# Fitting a nanobody to a methionine-rich surface

How does a binder grip a surface made largely of greasy, flexible side chains? That was the problem posed by the nucleoid-associated protein EG849_04150 from Flavobacterium. Its helices and adjoining loop offered methionines, leucines and prolines, which reward close packing but give hydrogen bonds little to hold, with polar and charged residues scattered alongside.

The target sequence, possibly a single domain: MFGDLMGMMGKLKETQQKIEETKKRLDSVLIDEQSSDGLLKVTLTANRTVKSIEVDDSLLEDKEQLEDYLVLVMNKAIEKASKVNDAELGAVAQDGMPNIPGLDMFK

The starting nanobody: QVQLVESGGGSVQAGGSLRLSCAASGVNGPPLIMGWFRQAPGKQREFVAAILPDPSSTYYADSVKGRFTITRDNAKNTMYLQMDSLKPEDTAVYYCNAFFFDKRVDLDEYWGQGTQVTVSS

Modelled complex:
């Protein structure tokens, strides 16, 4: 029926809008990470935008040590932000999808 | 980048036939819904036909039922519109439309640039 199609298309457009709104909201979701000793702290958004980096003065004494800390903490923060991002967007997409005959995208 | 490219438009006399194609590129997997819309000069874009991932699930505007047939080839990410018994009122720019899930979470709607169909008396 034509009404069934228009309902599916409307739901897809609604879900597209909700995904875009969620992407914008994730700019306000902050992710904090730090080294095990607390000497390097970083804050990212859930969209992986770096908001701040806080470096203890003791890390400024050894360039290679600081570089190693940065690699470890930044990668950990990016992974954490990505998990939040994936969970939030995946939930919106899955909840908003209409039943579409022949589709097994979410299986 | 997902891109929809229409082909098969042209000029034909009333009663003739044309076959439109819409090929999707830049995607990993078949589209969710594919369809055709058309727009005559000075008029609103109107629905023509659509097809779901289940290719037996097809929809048509009343004005084209029995004359137009939509099909899709999921392996090629291409859909077709066979237009028979064409009338002058079918004259319009025909647009391919599709919804894709690009990657796991990017649900997007795409439009082609359009192909002109002209039916003369």
């Amino acid at each position: 029926m034509f009404g069934d199609l228009m309902g599916m298309m409307g739901k897809l457009k609604e879900t597209q809008q909700k995904i875009e709104e969620t992407k914008k909201r994730l700019d306000s979701v902050l992710i904090d990470e730090q080294s095990s000793d607390g000497l390097l702290k970083v804050t990212l958004t859930a969209n992986r935008t770096v908001k701040s980096i806080e470096v203890d003065d003791s890390l400024l004494e050894d360039k290679e040590q600081l570089e190693d800390y940065l690699v470890l903490v930044m990668n950990k923060a990016i992974e954490k932000a990505s998990k939040v991002n994936d969970a939030e967007l995946g939930a919106v997409a899955q909840d908003g999808m209409p039943n579409i005959p022949g589709l097994d995208m979410f299986k | 980048q997902v891109q929809l490219v229409e082909s098969g438009g042209g000029s034909v006399q009333a009663g003739g036939s044309l076959r439109l194609s819409c090929a999707a590129s830049g995607v990993n997997g078949p589209p969710l819904i594919m369809g055709w819309f058309r727009q005559a000069p000075g008029k609103q874009r109107e629905f023509v036909a659509a097809i779901l991932p289940d290719p037996s699930s097809t929809y048509y505007a009343d004005s084209v039922k029995g004359r137009f047939t939509i099909t899709r080839d999921n392996a090629k990410n291409t859909m077709y519109l066979q237009m028979d018994s064409l009338k002058p009122e079918d004259t319009a720019v025909y647009y391919c439309n599709a919804f894709f899930f690009d990657k796991r979470v990017d649900l997007d709607e795409y439009w082609g640039q359009g192909t002109q169909v002209t039916v003369s008396s």

Numbering runs sequentially along each chain rather than by an antibody scheme. Every structure and every change in binding was computed, and none was confirmed by measurement. Each step edited the parent sequence, meaning the best design up to that point, and was compared with it.

## CDR2 and its neighbours

The first step changed leucine 52 to tyrosine, and predicted affinity fell below that of the parent sequence. In CDR2, Leu52 had rested against the target's Met8 and Pro101, bridging a helix and the loop. The tyrosine variant could not be placed reliably, so its contacts were unknown. A polar hydroxyl might have sat badly between two nonpolar partners.

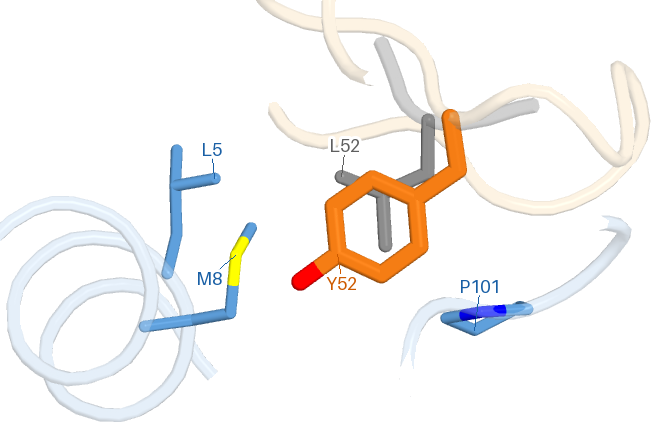
Leucine 52 to tyrosine near target Leu5, Met8 and Pro101, with the old side chain gray, the new one orange and target residues blue. Throughout, dashed lines are the polar contacts of just the one model drawn; the discussion ignores those that don't recur across predictions.

Changing aspartate 54 to isoleucine and phenylalanine 101 to isoleucine seemed to hurt predicted binding. Ile54 lay against target Pro101 and Gly102 but lacked the backbone hydrogen bond that Asp54 had made with Pro101. In CDR3, Phe101 had reached target Ala93, Met97, Met105 and Phe106, whereas the smaller isoleucine only grazed Met97. Either loss could have been responsible.

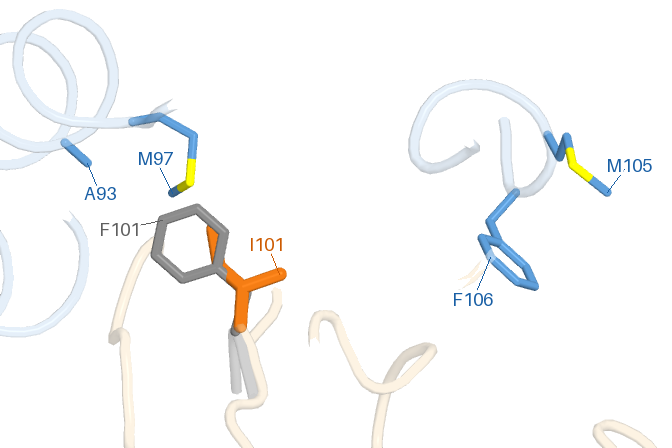
Phenylalanine 101 to isoleucine, with target Ala93, Met97, Met105 and Phe106.

Next came proline 53 to isoleucine with phenylalanine 99 to leucine, a probable impairment in the model. Pro53 had touched target Ile100, Gly102 and Leu103, and isoleucine kept only Gly102. Phe99 in CDR3 had covered target Met9, Leu12 and Lys13, and leucine kept only Met9. The binder's Ile33 and Phe37 also lost contacts on that helix.

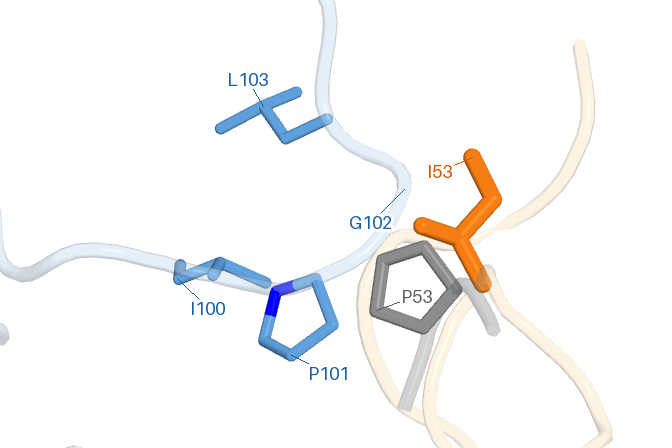
Proline 53 to isoleucine, with target Ile100, Pro101, Gly102 and Leu103.

With proline 53 to isoleucine alone, predicted affinity stood about level with the parent sequence, which was retained. Ile53 met target Gly102 and Leu103, while the binder's Leu32 took over the contact with target Ile100. Since this edit was tolerated, the previous setback probably came from shrinking residue 99, alone or in combination.

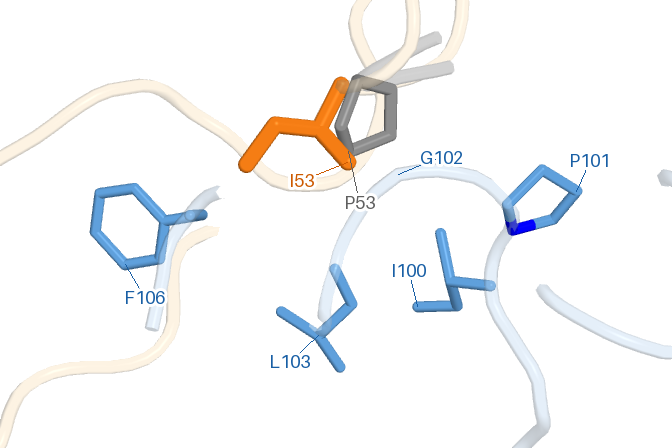
Proline 53 to isoleucine on its own, with target Ile100, Gly102, Leu103 and Phe106.

Leucine 32 to phenylalanine, paired with alanine 50 to histidine, appeared to weaken modelled binding. Leu32 in CDR1 had leaned on target Leu103, and Ala50 in CDR2 on target Leu5. Both replacements were bulkier, and histidine was also polar, so crowding was plausible. With no dependable model of the complex, however, neither edit could be singled out.

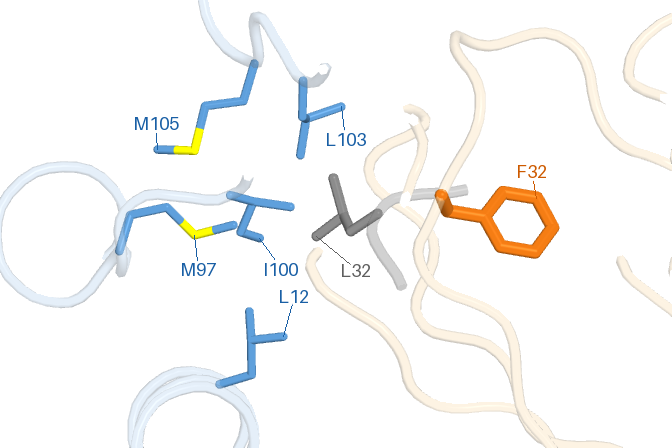
Leucine 32 to phenylalanine, with target Leu12, Met97, Ile100, Leu103 and Met105.

Leucine 32 to serine with aspartate 54 to tyrosine registered as a large predicted impairment. Again, the binding arrangement was uncertain. Serine offered little to replace leucine's hydrophobic contact with target Leu103, and tyrosine put a large ring where the binder's backbone had bonded to target Pro101. Their separate effects remained unknown.

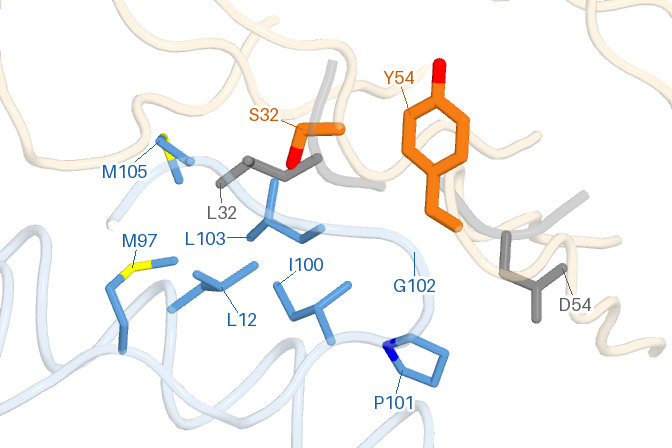
Leucine 32 to serine and aspartate 54 to tyrosine, laid onto the earlier design's pose near target Pro101, Gly102 and Leu103.

## The Leu12 helix and the adjoining loop

After phenylalanine 99 to tryptophan, predicted affinity stood above that of the parent sequence. The larger ring kept target Leu12 and Lys13 and traded Met9 for Gln16. Nearby, the backbone of binder Leu107 and binder Asp108 gained hydrogen bonds to target Gln16, and binder Glu109 formed a salt bridge with target Lys13. The broad indole probably settled CDR3 along the helix, and Trp99 was carried forward.

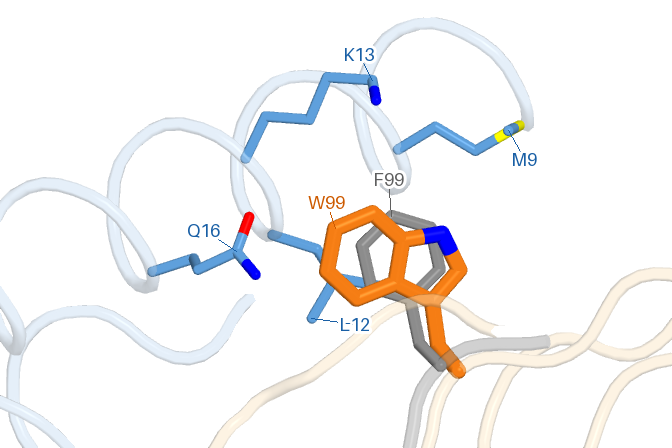
Phenylalanine 99 to tryptophan, with target Met9, Leu12, Lys13 and Gln16.

Proline 31 to methionine and aspartate 54 to histidine seemed to do little to predicted binding, and neither was kept. Residue 31 had no lasting contact with the target in either form. His54 preserved both the packing and the backbone hydrogen bond to target Pro101, suggesting that the position of the main chain mattered more here than aspartate's charge.

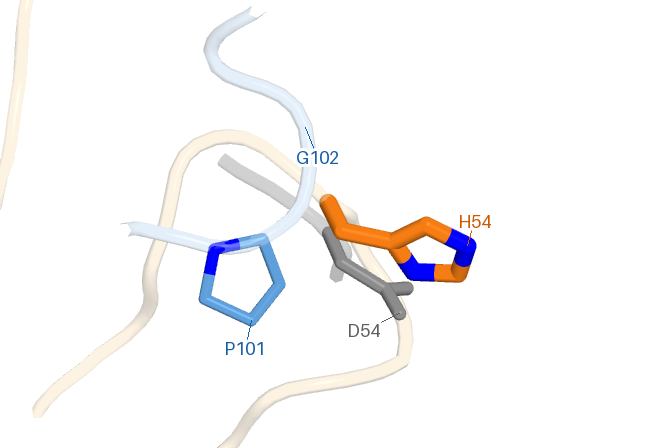
Aspartate 54 to histidine, with target Pro101 and Gly102.

Isoleucine 33 to leucine was a probable wash in the calculations. Ile33 in CDR1 had touched target Leu5, Met9 and Leu12. Its isomer kept Leu5 and Met9, while the hydrogen bond from binder Asp108 to target Gln16 disappeared. This greasy patch apparently tolerated either branching pattern, and isoleucine stayed.

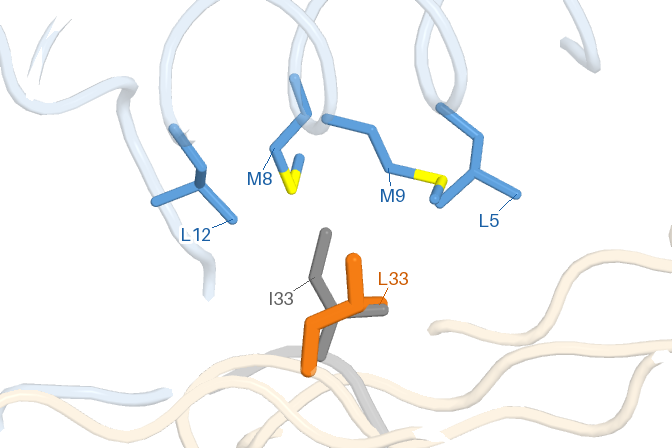
Isoleucine 33 to leucine, with target Leu5, Met8, Met9 and Leu12.

## CDR3 across the helices, and the CDR2 rim

With serine 57 to tyrosine and valine 105 to phenylalanine, predicted affinity rose above that of the parent sequence. Ser57 had only brushed target Pro101, whereas tyrosine packed against it, as aromatic rings often do with proline. Val105 had touched target Ile19 and Leu89. Phenylalanine lay over Leu89 and Gly90, where the absent side chain left room for a ring, and its backbone hydrogen-bonded to target Lys23. Although the Glu109 salt bridge to target Lys13 was lost, both edits were kept, with the credit undivided.

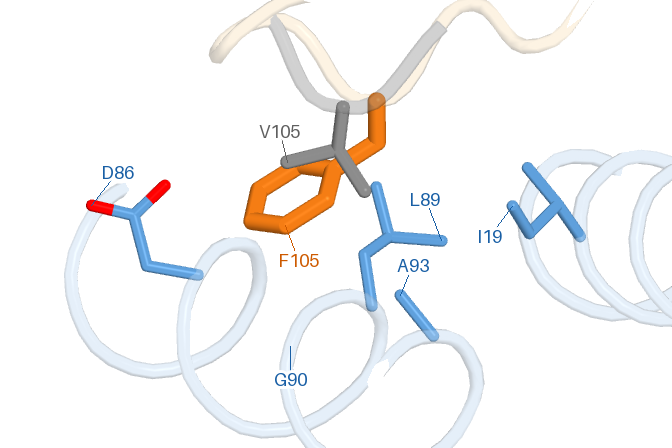
Valine 105 to phenylalanine, with target Ile19, Asp86, Leu89, Gly90 and Ala93.

Arginine 104 to valine, together with leucine 107 to methionine, looked harmful to predicted binding. Arg104 had only skimmed target Lys23, and valine found no stable partner. Leu107 had nestled among target Leu12, Thr15, Gln16 and Ile19. Methionine reached target Met97 but gave up Ile19 and the backbone hydrogen bond to Gln16. That made residue 107 the likelier cause, though removing arginine's charge could also have mattered.

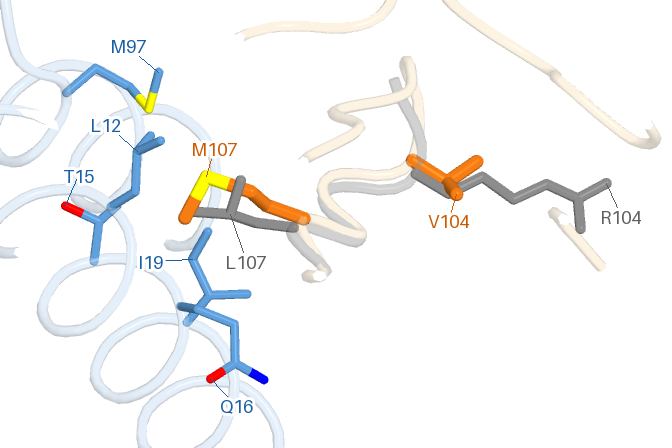
Leucine 107 to methionine and arginine 104 to valine, with target Leu12, Thr15, Gln16, Ile19 and Met97.

Aspartate 106 to asparagine was a probable improvement in the model. Asp106 had formed a salt bridge with target Lys23, but it also sat close to the negative charge of target Glu20. The neutral amide still hydrogen-bonded to Lys23 and avoided that repulsion. Relief from the like charge was apparently worth more than the salt bridge, and Asn106 joined the parent sequence.

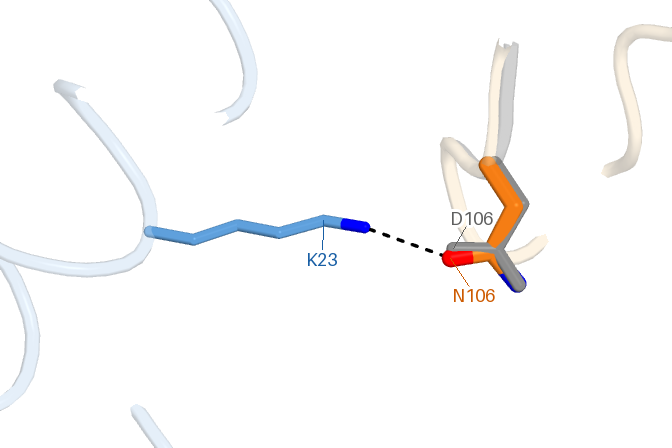
Aspartate 106 to asparagine, with target Lys23.

After leucine 107 to glutamate, predicted affinity stood far below that of the parent sequence. Glutamate touched target Leu12 and hydrogen-bonded to the backbone of Gln16, but leucine's packing against Thr15, Gln16 and Ile19 was gone. So was the bond from the binder's Phe105 backbone to target Lys23. A new salt bridge between binder Arg104 and target Asp86 did not compensate, probably because placing a carboxylate in a largely nonpolar niche was so costly.

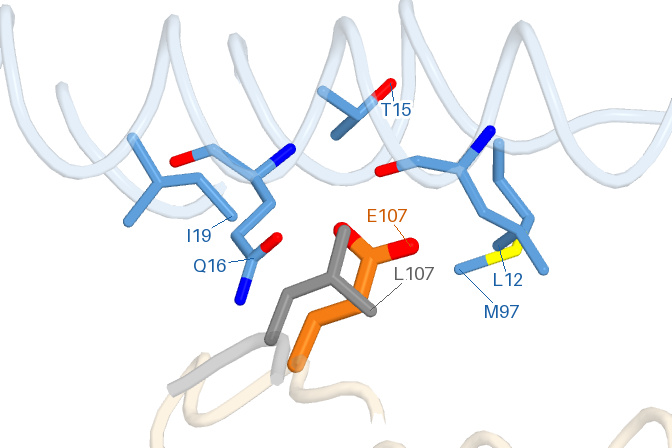
Leucine 107 to glutamate, with target Leu12, Thr15, Gln16, Ile19 and Met97.

Tyrosine 59 to phenylalanine seemed to leave predicted binding unchanged. Tyr59 in CDR2 had rested on target Met1 and Leu5, and phenylalanine retained only Leu5. The hydroxyl and the contact at the very start of the target chain therefore appeared dispensable. With nothing gained, tyrosine remained.

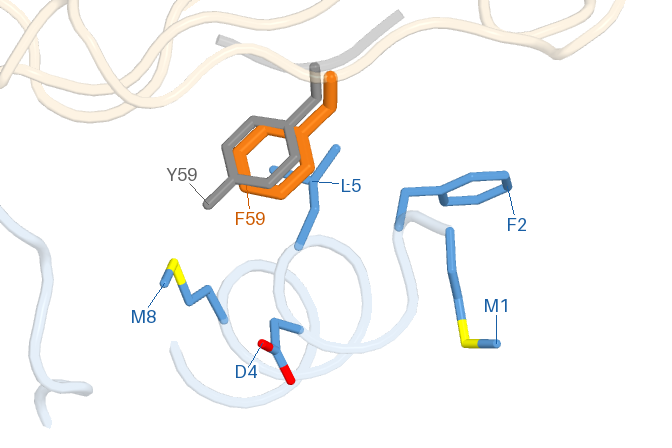
Tyrosine 59 to phenylalanine, with target Met1, Phe2, Asp4, Leu5 and Met8.

Phenylalanine 105 to leucine came out as a probable impairment of modelled binding. In the parent sequence, the ring spread across target Asp86, Leu89 and Gly90 while the backbone bonded to target Lys23. Leucine held only Leu89. This single edit suggested that a broad, flat side chain suited the spot, and that being hydrophobic was not enough.

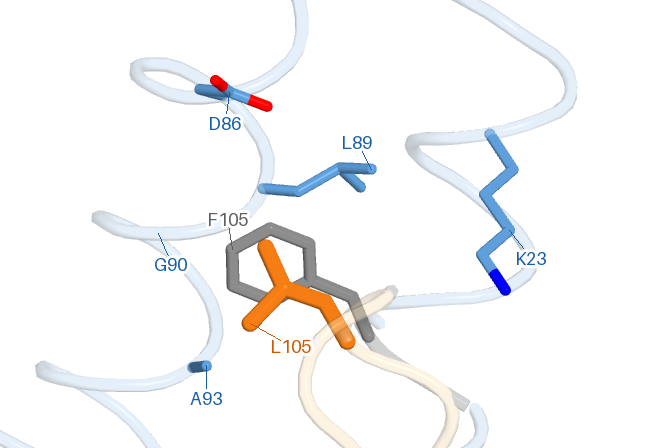
Phenylalanine 105 to leucine, with target Lys23, Asp86, Leu89, Gly90 and Ala93.

## Where the helices meet the loop

With leucine 52 to phenylalanine and proline 53 to alanine, predicted affinity stayed about level, and the parent sequence was unchanged. Phe52 kept target Met8 and Pro101 and added Leu5. Ala53 lost proline's contacts with target Ile100 and Gly102, merely brushing Leu103, and binder Ile33 lost target Leu5 and Leu12. Gains and losses may have cancelled. A ring could evidently fit at 52, so tyrosine's earlier trouble might have been its hydroxyl, although the surrounding sequence differed too.

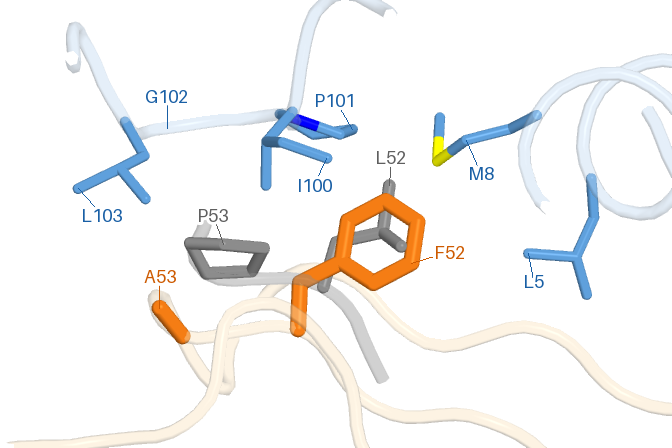
Leucine 52 to phenylalanine and proline 53 to alanine, with target Leu5, Met8, Ile100, Pro101, Gly102 and Leu103.

Tryptophan 99 to isoleucine with phenylalanine 101 to leucine appeared to hurt predicted binding severely. Ile99 touched only target Met9, abandoning Leu12, Lys13 and Gln16. Leu101 lost target Ala93 and Met105 and scarcely reached Met97. The nanobody shifted, and its Ile33 came away from target Leu5, Met8 and Leu12. The two rings had probably braced the interface, though this step could not separate their roles.

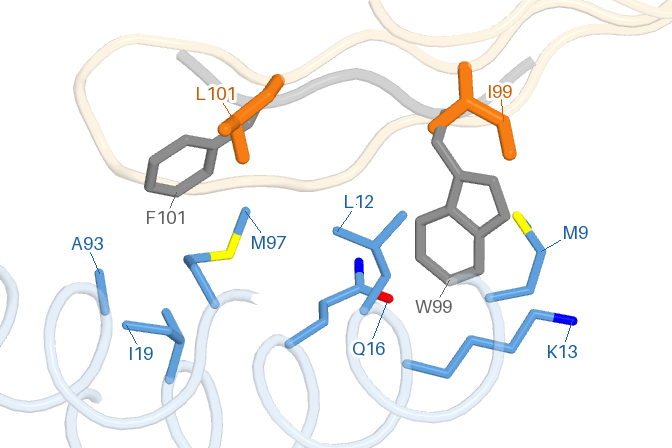
Tryptophan 99 to isoleucine and phenylalanine 101 to leucine, with target Met9, Leu12, Lys13, Gln16, Ala93 and Met97.

## The assembled interface

The best design carried phenylalanine 99 to tryptophan, serine 57 to tyrosine, valine 105 to phenylalanine and aspartate 106 to asparagine. It was predicted to bind far better than the starting nanobody, with a confidently modelled interface.

Its sequence: QVQLVESGGGSVQAGGSLRLSCAASGVNGPPLIMGWFRQAPGKQREFVAAILPDPSYTYYADSVKGRFTITRDNAKNTMYLQMDSLKPEDTAVYYCNAWFFDKRFNLDEYWGQGTQVTVSS

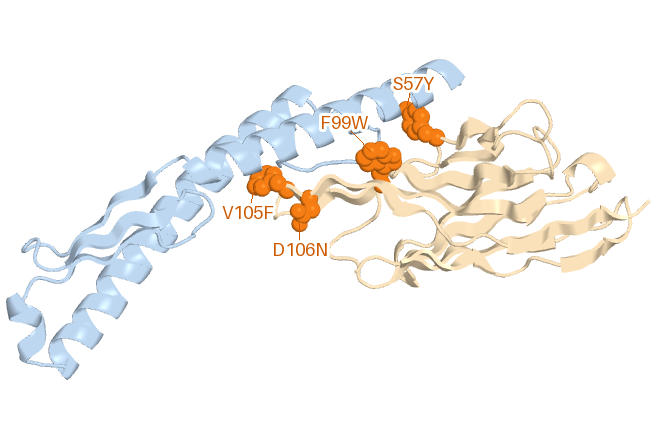
The whole final complex, with the target pale blue, the binder pale orange and side chains that differ from the start as orange spheres.

What did this target want? In CDR3, the predictions favored broad aromatic side chains: tryptophan at 99 against target Leu12, Lys13 and Gln16, and phenylalanine at 105 over target Leu89 and Gly90. They also supported phenylalanine at 101, by target Ala93 and Met105, although it was replaced only in paired edits. Position 107 was best served by leucine, tucked between target Leu12 and Ile19, and 106 by a neutral hydrogen-bonding partner for target Lys23.

Elsewhere, the favored design laid nonpolar side chains at binder positions 32, 33, 47, 50 and 52 against the target's first helix and loop. It held target Pro101 through the backbone of residue 54 and a tyrosine at 57, whose own contribution was never isolated. Positions 33, 53 and 59 tolerated the single hydrophobic swaps tried.

The predictions argued against shrinking the CDR3 rings to aliphatic side chains, placing a negative charge at 107 or beside target Glu20, and putting tyrosine at 52. More tentatively, they discouraged disturbing Leu32 or crowding Ala50.